# Sequence variants of a minibinder against a benzoxazinoid β-glucosidase

The starting design was a 76-residue, three-helix minibinder modelled against a plant enzyme, 4-hydroxy-7-methoxy-3-oxo-3,4-dihydro-2H-1,4-benzoxazin-2-yl glucoside β-D-glucosidase. Helix 3 lay among aromatic and acidic target residues, with helices 1 and 2 touching nearby loops.

Target sequence: MVGLKPYVTLHHWDTPLGLEDKYGGFLSEKIVKDYVDFTDVCFNEFGDRVKNWTTFNEPWTYSTYGYATGVFAPGRCSPHVSKSCGAGDSAREPYIVTHNILLAHAAAVQLYRRKYQKAQGGEIGITLVCHWYLPYSNSTADKDAAKRRVEFMLGWFMDPIVHGDYPASMKSWLGARLPSFTPEQKAMLKGSHDFFGLNYYTTYYAIATPPANALLGSYDADNRSNVTGFRNGKPLGPQAYTEFLFVYPPGILELMLYAKRKYNNPAIFVMENGIDEGNNSTLPIKEALKDPARINYHYKHLLFLNLAIKHKVNIRGYFSWTFMDCFEWGDGYKDRFGLIYIDRNTLKRYPKDSSKWMGRFLKK

Starting binder sequence: GAEAQYRRFERVLRRFLRRYRENGKLSEREYRRLRRFIDRLDRYVRRNWRRFTPEQRFQFSRLFRYAMMLYWYVGQ

Backbone model:
């Protein structure tokens, strides 16, 4: 038997441009039916071979980079965040986009379970990302800031999927800017996972800040905190080559224990974990991946994952960016869908032909 | 080619990292320049993606991810 299990991602930040132009993509609830129709085709055409589906990869990243900072397509943000954005509302649009992502996820899971899962024998989940956050000081404000950062980053997606509604803290902080689920929608969301992917790279300190001026509203400001990797001039851990990733292996243990405690110990795969190893531009990527610092990073994270397993966290697998280059499975597909979470090649995550296919499929 | 362009983009990213390290922040002008840099990198990657080798796709995807992560981090 092959030692590889294909995990296919149905959405990897690639919303078809036609849907953006037509009705605003994930800003509109109309995306839900179009997404589900796309997944229906995928399950039908490939479900005999693909047994592990992921509905979205890092929807936090898509919602925030696309609609809060605007640094990634579709490049939307408020003018005070960046004048480079031609349109957007960083205080509202990330929450609207996420709301529709969650509904699309739940609807796709419902379709899979109702129409395909028994016959095809597979599983379906979602891959989330979360940094860990430590309080900058012993103050109650900083402890609350660290907790809030995890809730806004992880809980924003994971609470609805496990418990059927957003975190109470987010509902309280955001009021009307956080959309509401209907009772039917809550029921569809609750338990809409066979597993979670969790991507972890780093930990930061969180420092509480006063509420933002109303004119400075944004998803990032709503956290009412700053982040840093330094305290009293000392880094939280060894810095990666890029100097903004802080190597903190205990953070993966804390994240896993948090997920176990808060979310009924779900099945978890660590889908992405890696650092910048000081790129040597003259070496092939394969040679660069033998860097001792990179090996030590993964080794220490595996030690903390083993501790999490001893604490009964339901960890079912570990992947790293560097190890994904060693797995190739997507070559057997005629159509390049979901492309390659493990196409065994992380490079196919940017930019993806799936948006072209989805555009053609969802046509007009 | 692509290797020369990768090194050029990487040098620019390293300059932003150095400025951030030296000053503890980026100025408003430097932050806008980082944004424009990311836009240029995105356009280059999109335009050339089909011609990239698998190794080049890995390199550029990683550089692009790091640039976006830096933009988020510095904006916090």

Helix 1 met target residues Tyr241 to Phe244, and helix 2 met target Thr69 to Val71. All structures and binding effects described here were computed and would require experimental testing. Each mutant was compared with the parent sequence, meaning the best design up to that point.

## 1. R32E

Binder Arg32, on helix 2, had no persistent target contact. In the complex, R32E was predicted to be an affinity-enhancing change. Glu32 hydrogen-bonded to target Ser84, and the binder shifted, rearranging several helix 3 contacts. The new bond, the shift or both may have helped. R32E was carried forward.

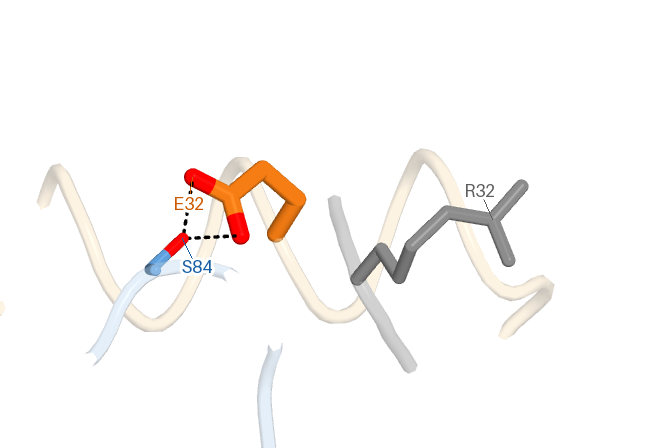
R32E beside target Ser84, with the old side chain in gray, the new one in orange and target residues in blue. Each close-up shows one of several predicted models, with close polar atoms joined by dashes; some don't hold up in repeat predictions, and the text doesn't count them.

## 2. W72G and Q76R

Binder Trp72, on helix 3, nestled among target Trp60, Tyr65, His131, Tyr204 and Val227, while the terminal Gln76 hydrogen-bonded to target Arg149 and Asp220. Carrying W72G and Q76R, the modelled complex appeared far less stable than that of the parent sequence, and the pair was discarded. No reliable binding orientation emerged. Glycine presumably emptied an aromatic pocket, and arginine may have repelled target Arg149, but these effects were not separated.

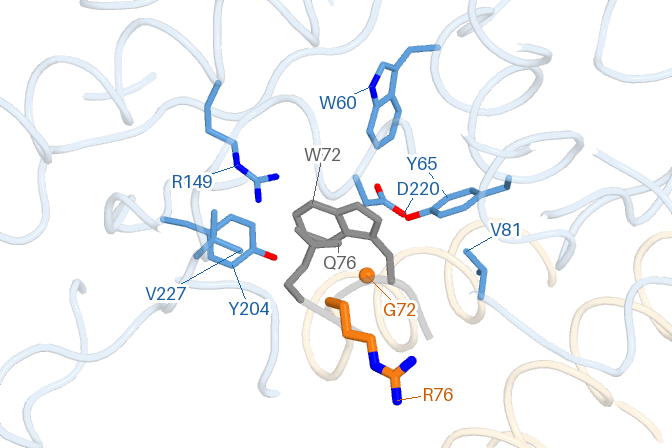
W72G and Q76R with target Trp60, Tyr65, Arg149, Tyr204 and Asp220.

## 3. Q59W and L70I

On binder helix 3, Gln59 had no lasting target contact and Leu70 rested against target Phe244. With Q59W and L70I, affinity was expected to decrease sharply, and neither was kept. The binder could not be placed with confidence. A bulky tryptophan may have been hard to accommodate, or β-branched isoleucine may have suited the helix less well than leucine.

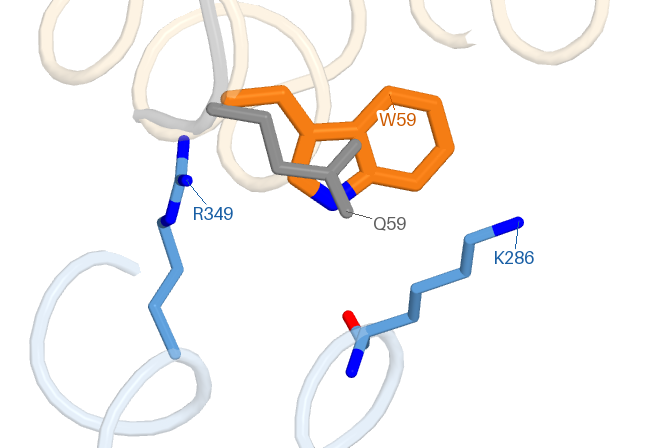
Q59W laid onto the parent's pose, with target Lys286 and Arg349.

## 4. D42A

Binder Asp42, on helix 2, only grazed target Phe72 and Ala73. What D42A did to this binder was to lower its predicted affinity greatly, so aspartate stayed. The mutant's placement was uncertain, and the faint original contacts did not explain so large a loss.

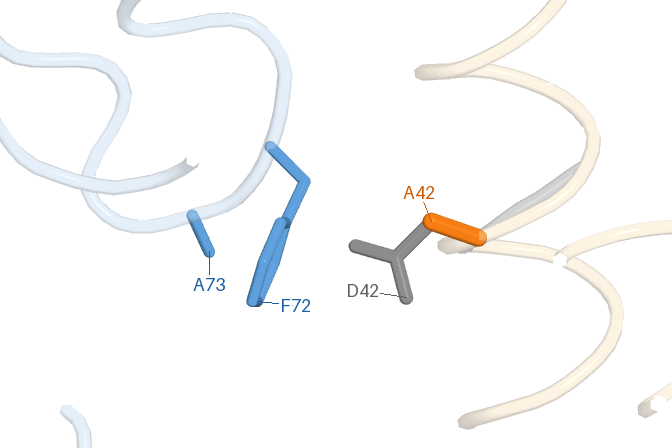
D42A laid onto the parent's pose, with target Phe72 and Ala73.

## 5. E55Y

Binder Glu55, early in helix 3, lay just within reach of target Arg349. Per the model, E55Y probably impaired recognition of the target severely, and it was set aside. No dependable pose was obtained. Loss of a longer-range charge attraction or the added bulk might have mattered, although the marginal contact established neither.

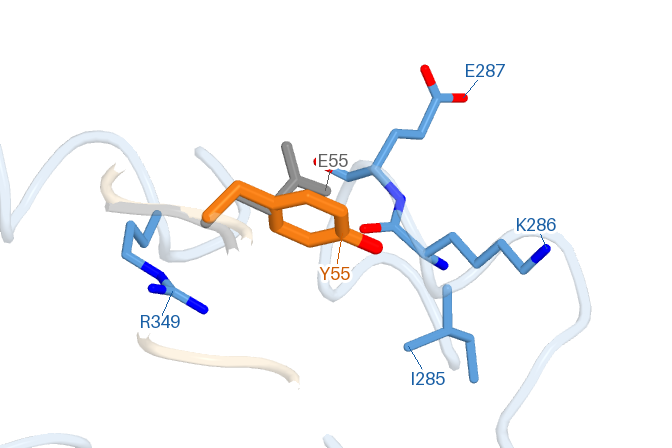
E55Y laid onto the parent's pose, with target Lys286, Glu287 and Arg349.

## 6. Q59A

Binder Gln59, on helix 3, lacked a regular partner on the target. Q59A was computed to be a roughly affinity-neutral change and was not adopted. Ala59 likewise found no partner, while binder Arg35 lost its packing against target Gly70 and Ser84. Glutamine thus seemed dispensable, suggesting that mutant 3 suffered from the incoming tryptophan, from L70I or from both.

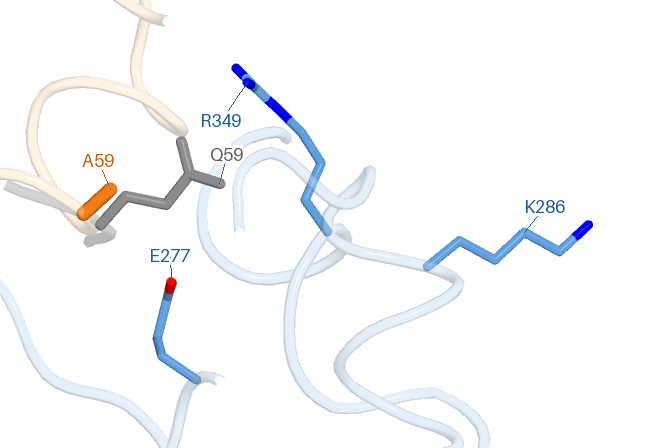
Q59A with target Glu277, Lys286 and Arg349.

## 7. F64L and L70F

On binder helix 3, Phe64 touched target Trp13 and Phe72, and Leu70 touched target Phe244. Carrying F64L and L70F, the modelled complex appeared more stable than that of the parent sequence. Leu64 retained only the Phe72 contact, and Phe70 still met Phe244. The pose shifted, with binder Trp72 regaining a hydrogen bond to target Asp220 and binder Met69 leaving target Leu245. Aromatic packing at position 70 was a plausible benefit, though neither mutation was tested alone. Both were carried forward.

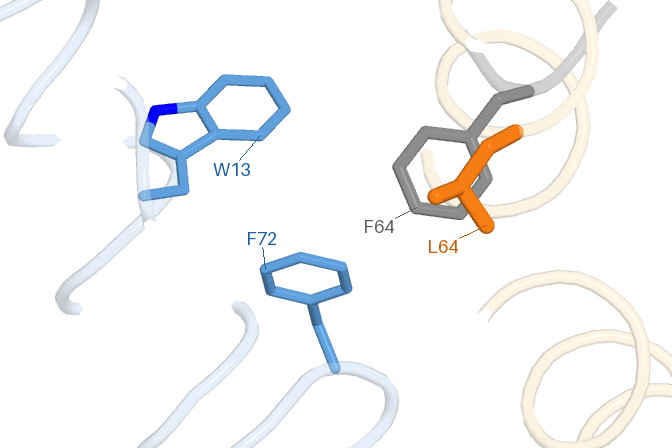
F64L with target Trp13 and Phe72.

## 8. R35H

Binder Arg35, on helix 2, hydrogen-bonded to the backbone of target Thr69 and Gly70. With R35H, affinity was expected to stay about the same, and arginine was retained. His35 kept the Gly70 bond, lost that to Thr69 and bonded to target Ser82, while binder Asp42 gained a bond to the backbone of target Ala73. Histidine can also donate hydrogen bonds, which probably let it stand in for arginine.

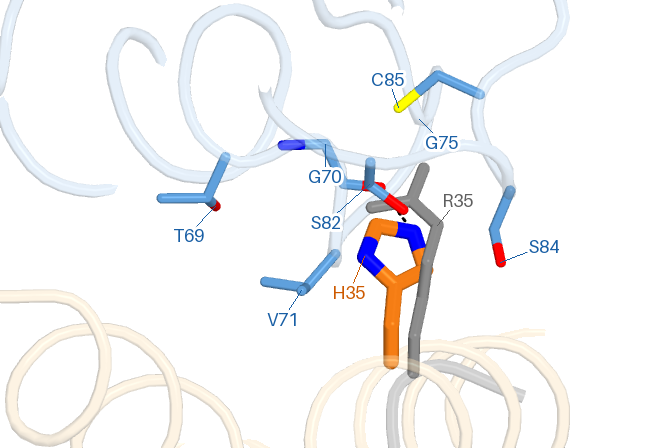
R35H with target Thr69, Gly70, Val71, Ser82 and Ser84.

## 9. R65D and Y66T

On binder helix 3, Arg65 formed a salt bridge with target Glu58, and Tyr66 leaned on target Thr242 and Phe244. The effect of R65D with Y66T was to lower computed affinity steeply, and both were dropped. No trustworthy arrangement of the complex was found. Aspartate near target Glu58 and Glu272 likely turned attraction into repulsion, although losing the tyrosine ring may also have contributed.

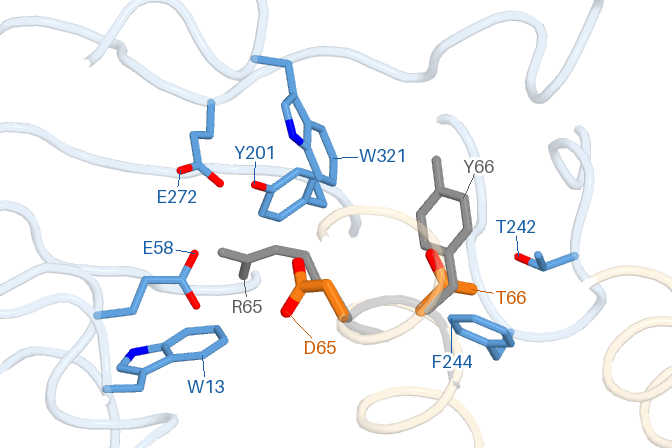
R65D and Y66T laid onto the parent's pose, with target Glu58, Thr242, Phe244 and Glu272.

## 10. R65K

Binder Arg65, the salt-bridge partner of target Glu58, was changed to lysine. According to the model, R65K probably enhanced recognition of the target. Lys65 paired with target Glu58 and Glu272 and lay against target Tyr201 and Trp321, while binder Arg14 regained contact with target Tyr241. The compact ammonium group may have fitted between the carboxylates better than arginine's broad guanidinium. R65K joined the parent sequence.

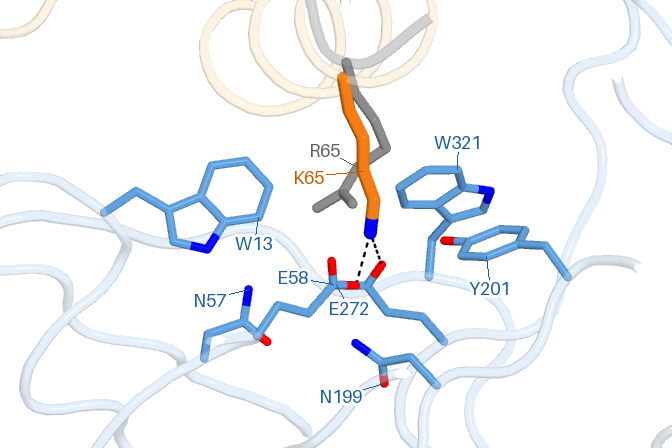
R65K with target Glu58, Tyr201, Glu272 and Trp321.

## 11. D39R and S61R

Neither binder Asp39, on helix 2, nor Ser61, on helix 3, touched the target consistently. Together, D39R and S61R were predicted to be an affinity-enhancing change. Arg39 lay against target Val71, and Arg61 contacted and hydrogen-bonded to target His12. As the pose shifted, binder Asp42 bonded to the backbone of target Ala73, and binder Arg14 left target Tyr241. The longer side chains probably helped by reaching nearby loops, though their separate shares were unknown. Both were kept.

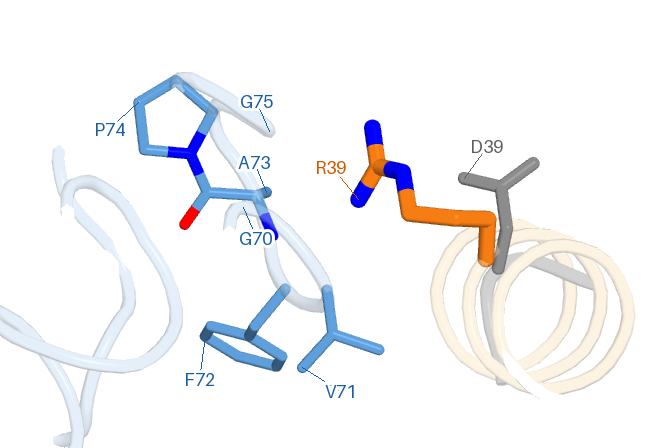
D39R beside the target loop from Gly70 to Gly75.

## 12. R35E and R39M

On binder helix 2, Arg35 hydrogen-bonded to target Ser82 and the backbone of target Thr69 and Gly70, while Arg39 touched target Val71. Carrying R35E and R39M, the computed complex appeared much less stable than that of the parent sequence, which was retained. Both new residues touched Val71, and Met39 also reached target Ser84, but the hydrogen bonds from position 35 vanished. Glutamate cannot donate to backbone carbonyls, a likely cost that could not be separated from the effect of R39M.

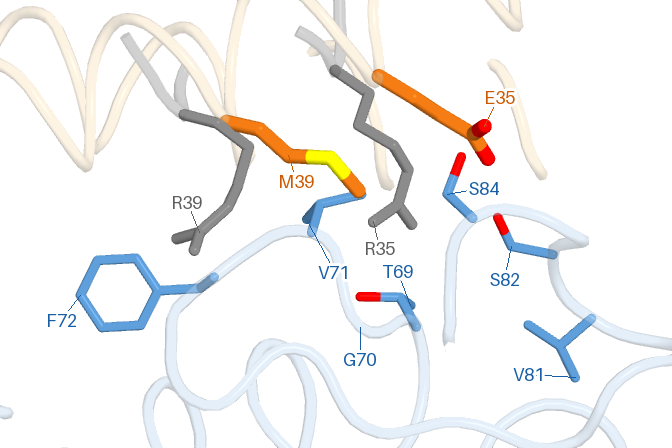
R35E and R39M with target Thr69, Gly70, Val71, Ser82 and Ser84.

## 13. P54Y

Binder Pro54, at the start of helix 3, made no sustained target contact. In the event of P54Y, predicted affinity stayed roughly put, and the mutation was not taken up. Tyr54 did not engage the target either, so the ring apparently added nothing to the interface.

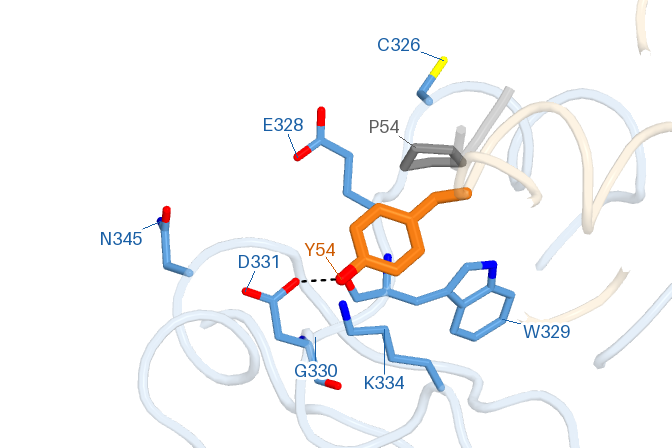
P54Y with target Glu328, Trp329 and Lys334.

## 14. R35T and M68Y

Binder Arg35 hydrogen-bonded to target Thr69, Gly70 and Ser82, and binder Met68, on helix 3, sat among target Trp13, Tyr65 and Phe72. What R35T and M68Y did was to lower modelled affinity drastically, so neither was kept. In a shifted pose, Thr35 merely brushed target Val71, whereas Tyr68 preserved methionine's neighbors. Binder Arg39 picked up a bond to the Gly70 backbone, and binder Lys65 lost contact with target Trp13, as it had in mutant 12. Threonine was probably too short to bond with the loop, although the rigid tyrosine may also have displaced the binder.

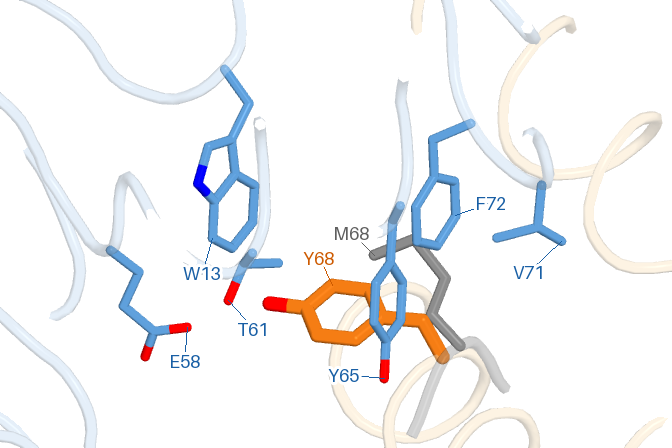
M68Y with target Trp13, Tyr65 and Phe72.

## 15. L13F

Binder Leu13, on helix 1, had no stable target contact. Per the model, L13F probably left recognition of the target about the same, and leucine remained. Phe13 only skimmed target Phe244, presumably too lightly to matter.

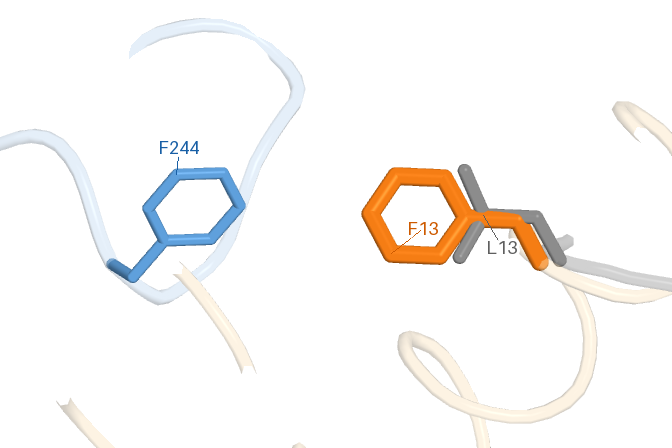
L13F with target Phe244.

## 16. R50P

Binder Arg50, at the end of helix 2, had no consistent target partner in the parent sequence. R50P was predicted to be an essentially affinity-neutral change and was not carried forward. Pro50 also lacked a partner, although binder Phe58 gained contact with target Phe323. Proline may have been tolerated because the helix was already ending.

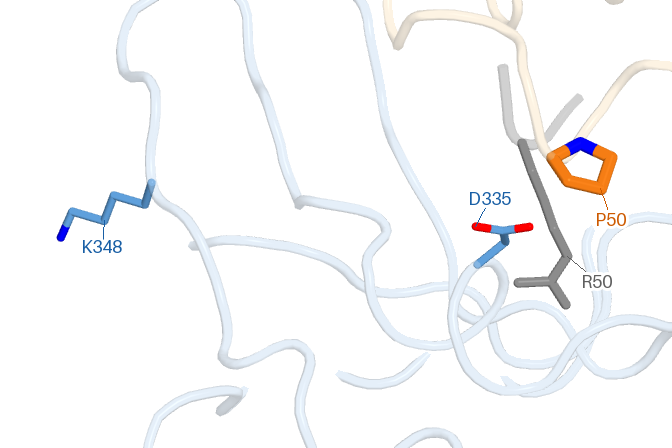
R50P with target Asp335 and Lys348.

## The best design and what the predictions favored

Mutant 11 was the best design overall and was predicted to bind far better than the start. It carried R32E, D39R, S61R, F64L, R65K and L70F.

Final binder sequence: GAEAQYRRFERVLRRFLRRYRENGKLSEREYERLRRFIRRLDRYVRRNWRRFTPEQRFQFRRLLKYAMMFYWYVGQ

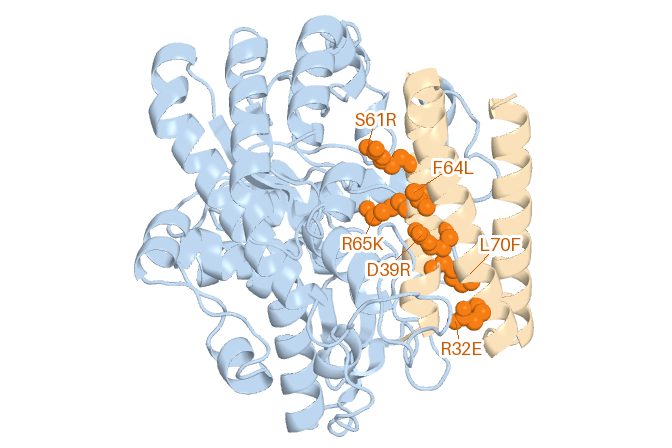
The final complex, with the target in pale blue, the binder in pale orange and side chains that differ from the start as orange spheres.

The predictions favored a helix 3 that placed a positive charge at position 65 between target Glu58 and Glu272, with lysine preferred to arginine. Hydrophobic and aromatic packing surrounded it: binder Trp72 filled the pocket lined by target Trp60, Tyr65 and Tyr204, binder Leu64 and Met68 met target Phe72, and binder Tyr66, Met69, Phe70 and Tyr73 gathered around target Phe244. Binder Arg61 and Gln76 hydrogen-bonded to target His12 and Arg149, respectively. Apart from position 65, these assignments rested on paired mutations or contacts alone.

On helix 2, the predictions favored a hydrogen-bond donor at position 35 long enough to reach the backbone of target Gly70, either arginine or histidine, with binder Arg39 alongside on target Val71. Glutamate was preferred to arginine at binder position 32, although its bond to target Ser84 was absent from the final interface. Binder positions 13, 50, 54 and 59 each tolerated a substitution without gain.

The predictions argued against D42A and E55Y, despite the slight contacts those residues made when mutated. Less conclusively, because the mutations came in pairs, they disfavored an acid at binder position 35 or 65, threonine at 35, and removal of the rings at 66 or 72, as well as the combination of Q59W and L70I.